# Reading a nanobody interface on thioredoxin 1

The nanobody covers a largely nonpolar helix face and the loop leading into it on thioredoxin 1 from Erysipelotrichaceae. A beta strand runs alongside this patch.

Target sequence: MLKNENFKEVLENEEFCLVLVSGDGCANCTTMTPIVNQMRDKFDELSVYVVDINQSNHKITEFYEIEVVPTILLLHRGHVISKVTGYQPEEILEIYIDCKIGEYKQRKVYAN

Starting nanobody: EVQLVESGGGLVQAGGSLRLSCVASGIDSRLNFIAWYRQPPGNERDWVATIYKELVVYADSVKGRFTVSRDNAKNTLYLQMNSLEPEDTATYYCWDLDNEIWGQGTLVTVSS

Predicted starting complex, target first:
Amino acid sequence: MLKNENFKEVLENEEFCLVLVSGDGCANCTTMTPIVNQMRDKFDELSVYVVDINQSNHKITEFYEIEVVPTILLLHRGHVISKVTGYQPEEILEIYIDCKIGEYKQRKVYAN
Amino acid sequence: EVQLVESGGGLVQAGGSLRLSCVASGIDSRLNFIAWYRQPPGNERDWVATIYKELVVYADSVKGRFTVSRDNAKNTLYLQMNSLEPEDTATYYCWDLDNEIWGQGTLVTVSS
Repeated sequence: MLKNENFKEVLENEEFCLVLVSGDGCANCTTMTPIVNQMRDKFDELSVYVVDINQSNHKITEFYEIEVVPTILLLHRGHVISKVTGYQPEEILEIYIDCKIGEYKQRKVYAN
Repeated sequence: EVQLVESGGGLVQAGGSLRLSCVASGIDSRLNFIAWYRQPPGNERDWVATIYKELVVYADSVKGRFTVSRDNAKNTLYLQMNSLEPEDTATYYCWDLDNEIWGQGTLVTVSS
């Protein structure tokens, strides 16, 4: 889905995006993947992507400076607005995303 | 700036109990959205529990043995750990999801 040659353009065209950085041999990543994918259904304005840190074509993780898995990035048009490392259960992640998107929208209104 | 300080770690025999503290300080330091994690020696940081307001969610491996509580007057979150096993040996961290900060960690060693 996201590739080294197109991720910047793809992510820049997404209003809000949740990116899970996953990896091999990561039990927490396996548990997190379905939880992160479910956020797509809970937030209309949110796109969801999963990226494997071990892929040979990994400029995405270098660009965002990700060294630990699982890591969840919340992005606005390609820019990181928050980062969570480690597992969180579905109910907690949902509340977190809602709060961070709302907080970001409030901040942007005042800054402009 | 918000700061988190964990304390209460130490050496305990299997079957024993220990209570950890996470104290928040700084302007707008509230313990409303906090998670406990642990990192066993040489391993990944594992999720233990999360508290949001009155909601507490526990990892399956600690349910019934660990309890999270909060003392708002002291701005302190507690992790009561009972029936400890050697597998509970780890450095324990609190994570403030609102302010996106970690504490320094407190080491718990459970001997057999």

All structures and binding outcomes described here come from computation, and none has been measured. Numbering is sequential along each chain and follows no antibody scheme. Each trial mutates the reference, meaning the best design so far.

At the start, the binder's CDR loops place F33, T50, Y52 and L97 against target helix residues I92, I95 and Y96. Binder Y37 and T50 hydrogen bond to target Q88, while framework W47 rests on target Y87 and P89.

## The CDR loops around the helix

Trial 1. In CDR3, W95 has no lasting target contact and D98 grazes target K100. What do W95T and D98N do together?

Prediction: The pair is expected to enhance affinity greatly and becomes the reference. Contacts at both positions stay the same, so they do not explain the gain, and this trial cannot divide the credit.

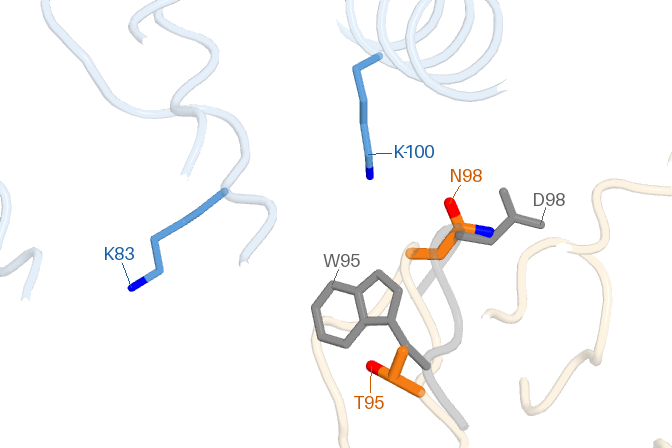
W95T and D98N near target K83 and K100, with old side chains gray, new ones orange and target residues blue. In every panel, a dashed line is a polar contact in that particular model; some don't hold up in repeat predictions, and the text doesn't count them.

Trial 2. F33 in CDR1 lies against target I92 and Y96. How does F33E fare?

Prediction: It is predicted to impair binding and is dropped. E33 only brushes target K100. Although binder Y52 and N99 gain contacts, a carboxylate probably substitutes poorly for a ring on this nonpolar surface.

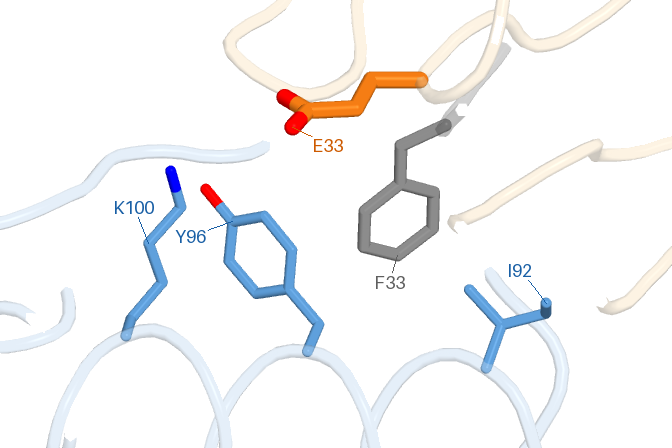
F33E with target I92, Y96 and K100.

Trial 3. In CDR2, Y52 touches target I95 and C99, while V56 has no steady partner. What follows from Y52F with V56T?

Prediction: The pair is predicted to improve binding and is carried forward. F52 keeps those contacts and adds target Y96, and framework E44 gains a hydrogen bond to target N28. Removing the hydroxyl may suit the nonpolar helix, but neither mutation is tested alone.

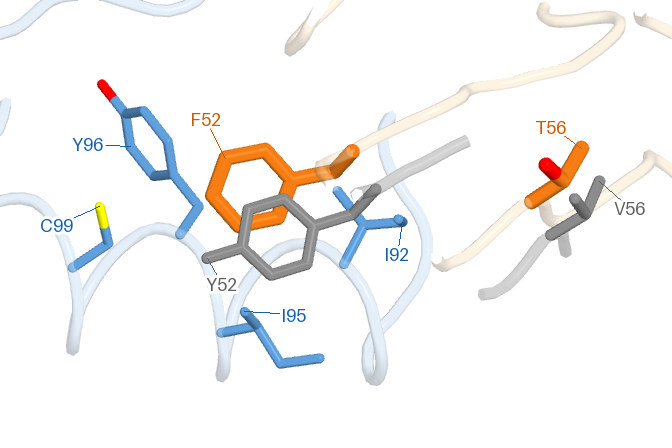
Y52F and V56T with target I92, I95, Y96 and C99.

Trial 4. N32 in CDR1 makes no consistent target contact. Does N32H matter?

Prediction: The mutation is predicted to be advantageous and joins the reference. H32 also lacks a steady contact, but binder F33 now reaches target I95 and C99, and the binder's L97 backbone hydrogen bonds to target Y96. The effect may be indirect, through loop positioning.

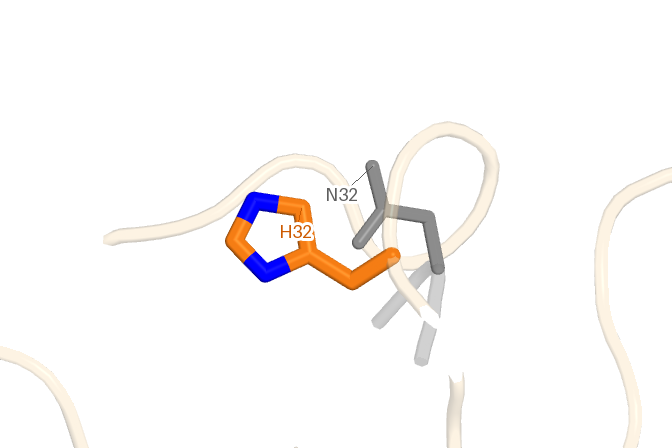
N32H, with no target residue near enough to be drawn.

## The target's loop and adjoining strand

Trial 5. Binder V57 rests on target P89 and I92. Binder L97 lies against target Q88, with its backbone bonded to target Y96. What happens with V57P and L97I?

Prediction: Together they are expected to reduce affinity sharply, so the reference stands. P57 touches target E91 and I92, while I97 lies against target Y96 and moves its backbone bond to Q88. Binder F33 loses target I95 and C99. Either proline's rigidity or isoleucine's branching could shift the fit.

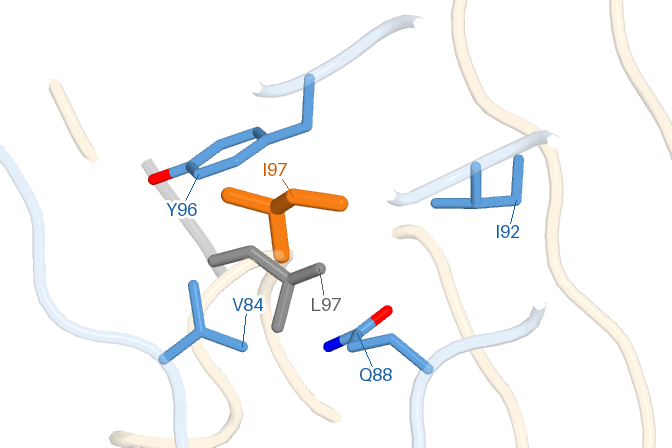
L97I with target V84, Q88, I92 and Y96.

Trial 6. E100 in CDR3 contacts target K83 and hydrogen bonds to target T85. What is the effect of E100Q?

Prediction: It is predicted to impair binding and is not kept. Q100 retains those contacts, touches target V84 and bonds to the strand's backbone, yet binder F33 loses part of its helix contact. Negative charge near target K83 may matter more than extra hydrogen bonds.

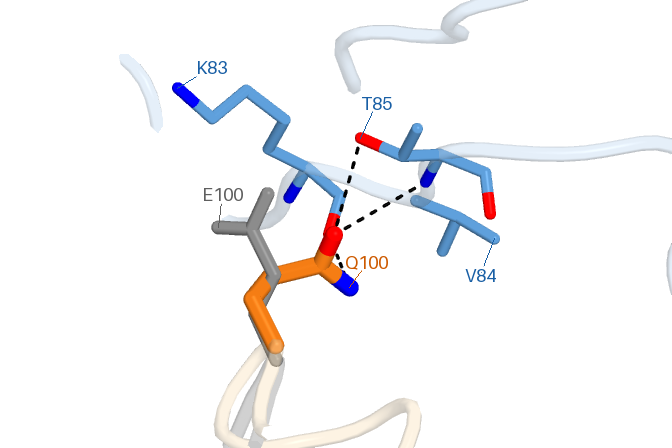
E100Q beside target K83, V84 and T85.

Trial 7. T50 in CDR2 hydrogen bonds to target Q88 and touches target I92. What does T50P do?

Prediction: Proline is predicted to be severely damaging and is discarded. No reliable bound arrangement emerges. Proline lacks both the hydroxyl and a backbone NH, so it may lose the bond to target Q88 and distort the binder's own strand.

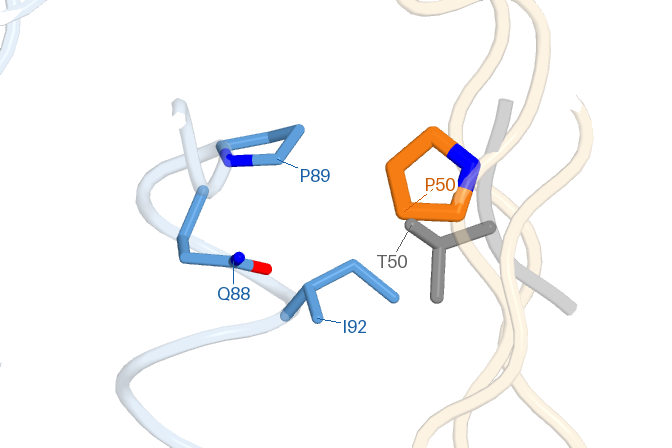
T50P with target Q88, P89 and I92.

Trial 8. Binder T50 meets target Q88 and I92, and binder V57 meets target P89 and I92. How do T50Y and V57I fare?

Prediction: They are expected to reduce affinity greatly, and neither is kept. The binder cannot be placed with confidence. Tyrosine may crowd a site sized for threonine, though V57I could contribute.

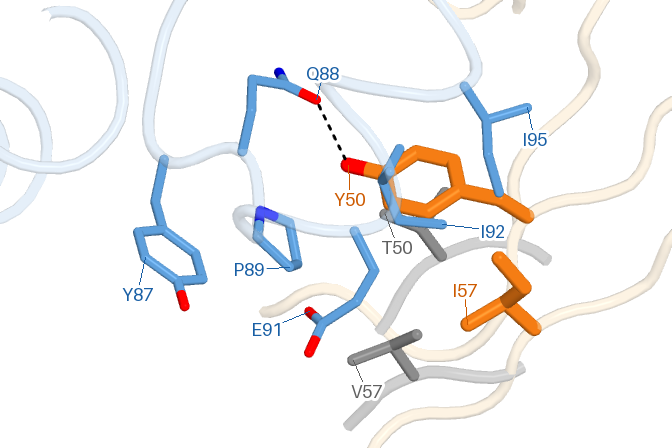
T50Y and V57I with target Y87, Q88, P89, E91, I92 and I95.

Trial 9. Binder V57 covers target P89 and I92, while binder L97 engages target Q88 and Y96. What about V57M with L97Y?

Prediction: This combination is predicted to impair binding severely, leaving the reference unchanged. The complex is too uncertain to assign contacts. Both side chains grow, so crowding at either site is plausible.

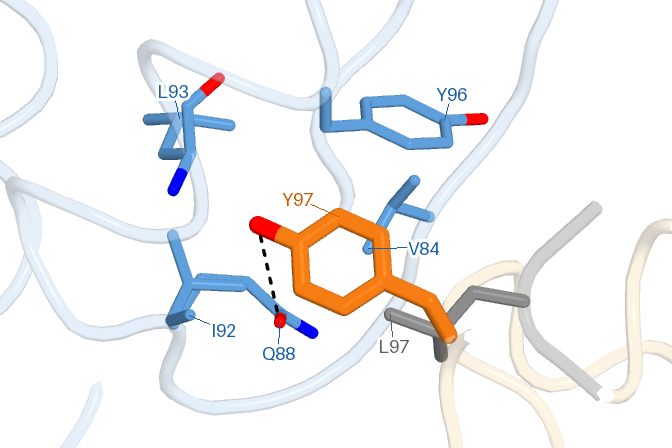
L97Y among target V84, Q88, I92, L93 and Y96.

## The helix face

Trial 10. Binder F33 spans target I92, I95, Y96 and C99, and binder N98 skims target Y96 and K100. What results from F33Y and N98G?

Prediction: The pair is predicted to be highly damaging and is set aside. No dependable binding geometry is found. Burying a hydroxyl could be costly, or glycine could loosen CDR3.

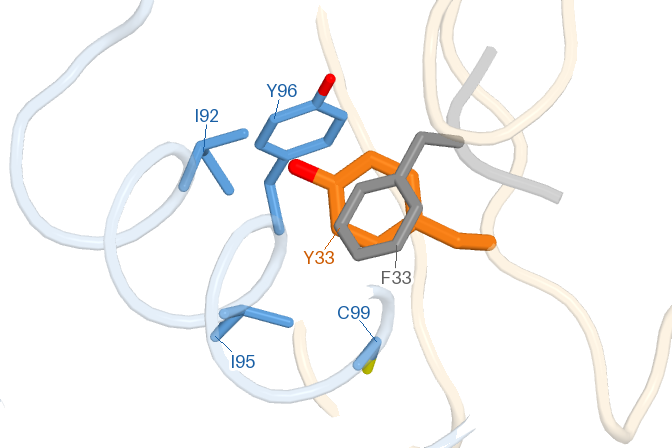
F33Y with target I92, I95, Y96 and C99.

Trial 11. In CDR2, F52 contacts target I95 and C99, and L55 contacts target E91 and I92. How do F52L and L55R affect binding?

Prediction: They are expected to reduce affinity substantially and are not retained. R55 forms a salt bridge with target E91, but L52 touches only target I92, which binder F33 loses. The new charge pair apparently cannot offset the disturbed nonpolar packing.

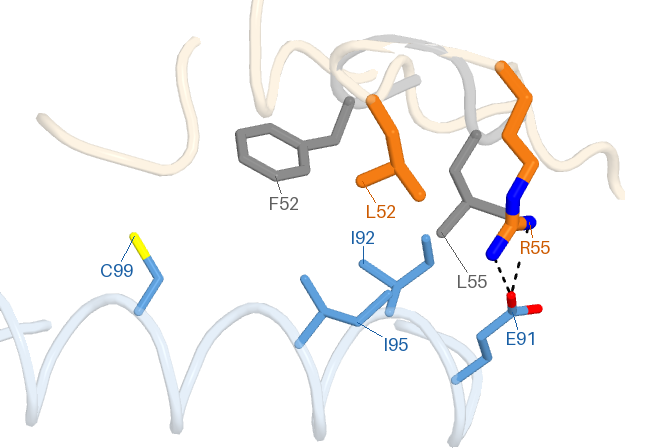
F52L and L55R with target E91, I92, I95 and C99.

Trial 12. Binder F33 covers the target helix from I92 to C99, and binder N98 grazes target Y96 and K100. What do F33W and N98G produce?

Prediction: They are predicted to impair binding greatly, and the reference holds. W33 keeps only target Y96, G98 brushes the target strand, and binder T50 loses its bond to target Q88. Tryptophan may fit poorly, but N98G, shared with trial 10, could account for both outcomes.

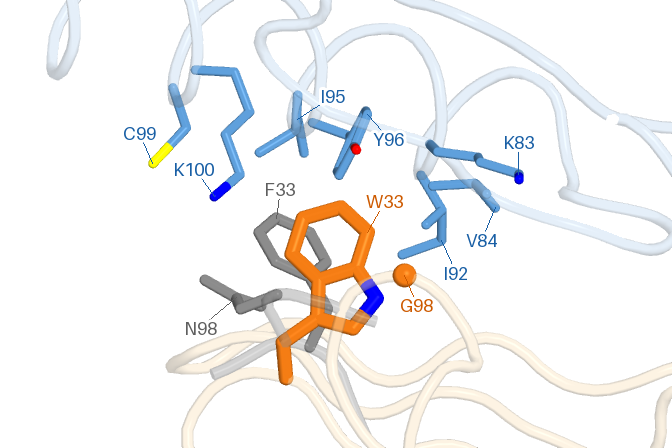
F33W and N98G with target K83, V84, I92, I95, Y96, C99 and K100.

## CDR3 between strand and helix

Trial 13. Binder E100 lies against target K83 and bonds to target T85. What does E100I change?

Prediction: Isoleucine is expected to reduce affinity steeply and is dropped. It touches target T85 without a hydrogen bond, and binder T50 loses its bond to target Q88. This strand seems to prefer a polar partner.

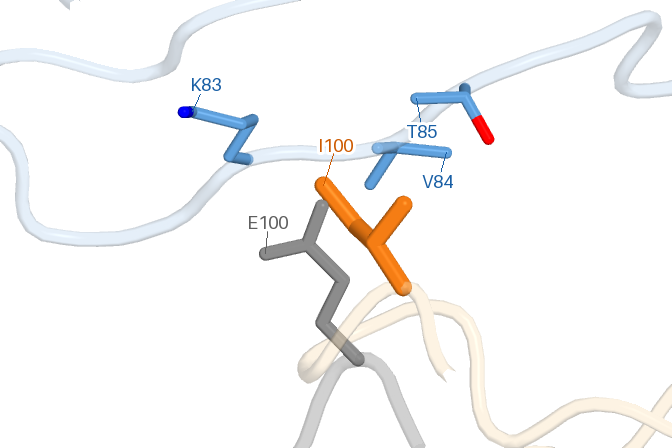
E100I beside target K83, V84 and T85.

Trial 14. Binder A35 just reaches target Q88, while binder E100 engages target K83 and T85. How does A35G with E100P fare?

Prediction: The pair is predicted to be very damaging and is not adopted. Neither new residue holds a target contact, and binder F33 and L97 lose packing. Proline may reshape CDR3, although glycine could also unsettle the binder.

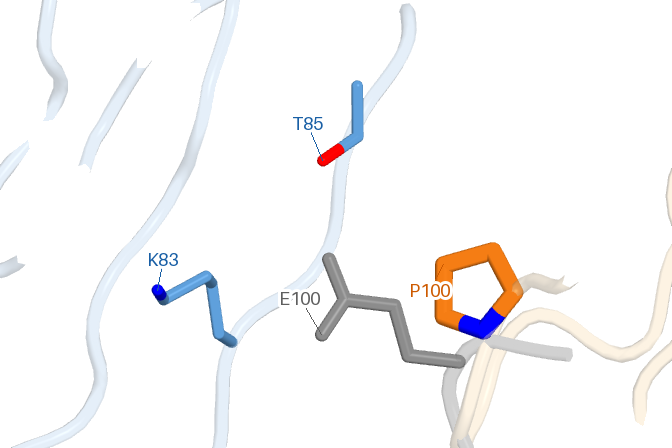
E100P near target K83 and T85.

Trial 15. Binder T95 has no lasting target contact. What happens when T95W restores the starting residue?

Prediction: The reversal is predicted to impair binding severely, so T95 stays. No trustworthy complex emerges. Because binder N98 is unchanged, this isolates position 95 and suggests that W95T mattered in trial 1. A smaller residue may let CDR3 settle into its binding shape.

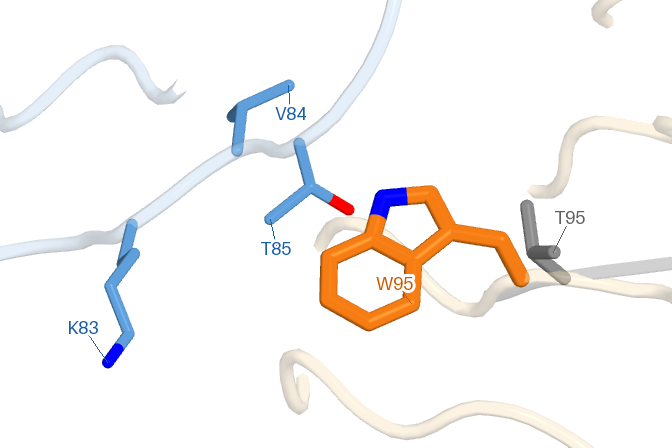
T95W with target K83, V84 and T85.

Trial 16. Binder L97 meets target Q88 and Y96, and binder E100 meets target K83 and T85. What follows from L97W with E100Y?

Prediction: These mutations are expected to reduce affinity greatly and are left out. W97 contacts target V84, Q88, L93 and Y96, with a backbone bond to S82. Y100 lies along target K83 to T85 without the former hydrogen bond. Broader contact may not repay the lost polar interactions, though the two effects are not separated.

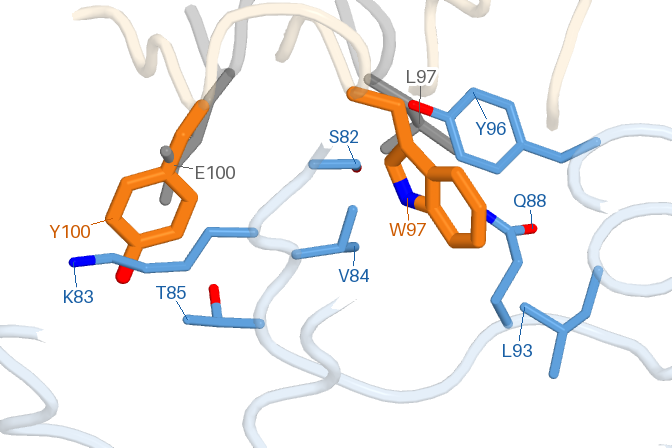
L97W and E100Y with target S82 to T85, Q88, L93 and Y96.

Trial 17. Binder L97 rests on target Q88 and bonds through its backbone to target Y96. What does L97F do alone?

Prediction: It is predicted to be strongly damaging, and leucine remains. F97 touches target Q88, I92 and Y96 but lacks the backbone bond, and binder T50 loses its bond to target Q88. A ring probably displaces its neighbors, consistent with the tyrosine and tryptophan variants.

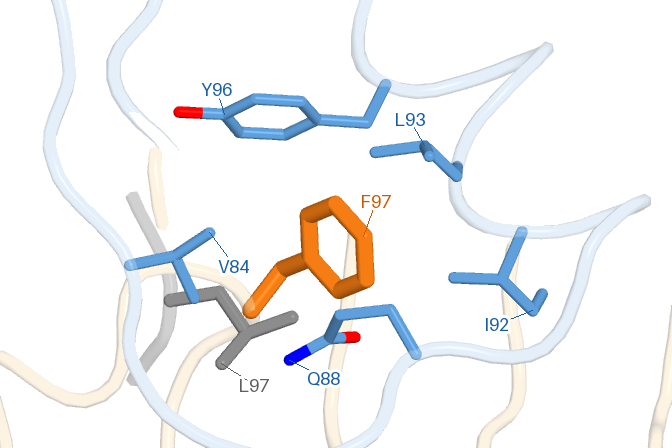
L97F among target V84, Q88, I92, L93 and Y96.

## The whole interface

The best design is the reference from trial 4, carrying N32H, Y52F, V56T, W95T and D98N. Together these are expected to enhance affinity greatly over the start, and the interface is modelled with confidence.

Final nanobody: EVQLVESGGGLVQAGGSLRLSCVASGIDSRLHFIAWYRQPPGNERDWVATIFKELTVYADSVKGRFTVSRDNAKNTLYLQMNSLEPEDTATYYCTDLNNEIWGQGTLVTVSS

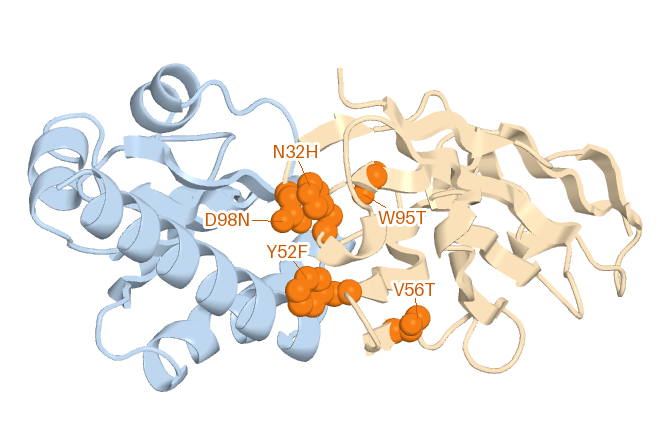
The final complex, with the target pale blue, the binder pale orange and side chains that differ from the start as orange spheres.

On the target helix, the predictions favor nonpolar cover: binder F33 and F52 over target I95 and C99, with L55 and V57 around target I92. Target Q88 takes hydrogen bonds from binder Y37 and the small T50, with leucine preferred alongside at binder position 97. Beside target K83 and T85, glutamate is favored at binder position 100. Framework W47 covers the target loop, and E44 and R45 bond to target N28, although no trial mutates the framework contacts.

Away from direct contact, the predictions favor histidine at binder position 32 and threonine over tryptophan at 95. They disfavor negative charge at 33, proline at 50, an aromatic ring at 97 and loss of the carboxylate at 100. Larger rings at 33, tyrosine at 50, replacements at 55 or 57 and glycine at 98 also look unfavorable, but are seen only in paired mutations. Added contacts tend not to help when they disturb the helix packing or the bonds to target Q88.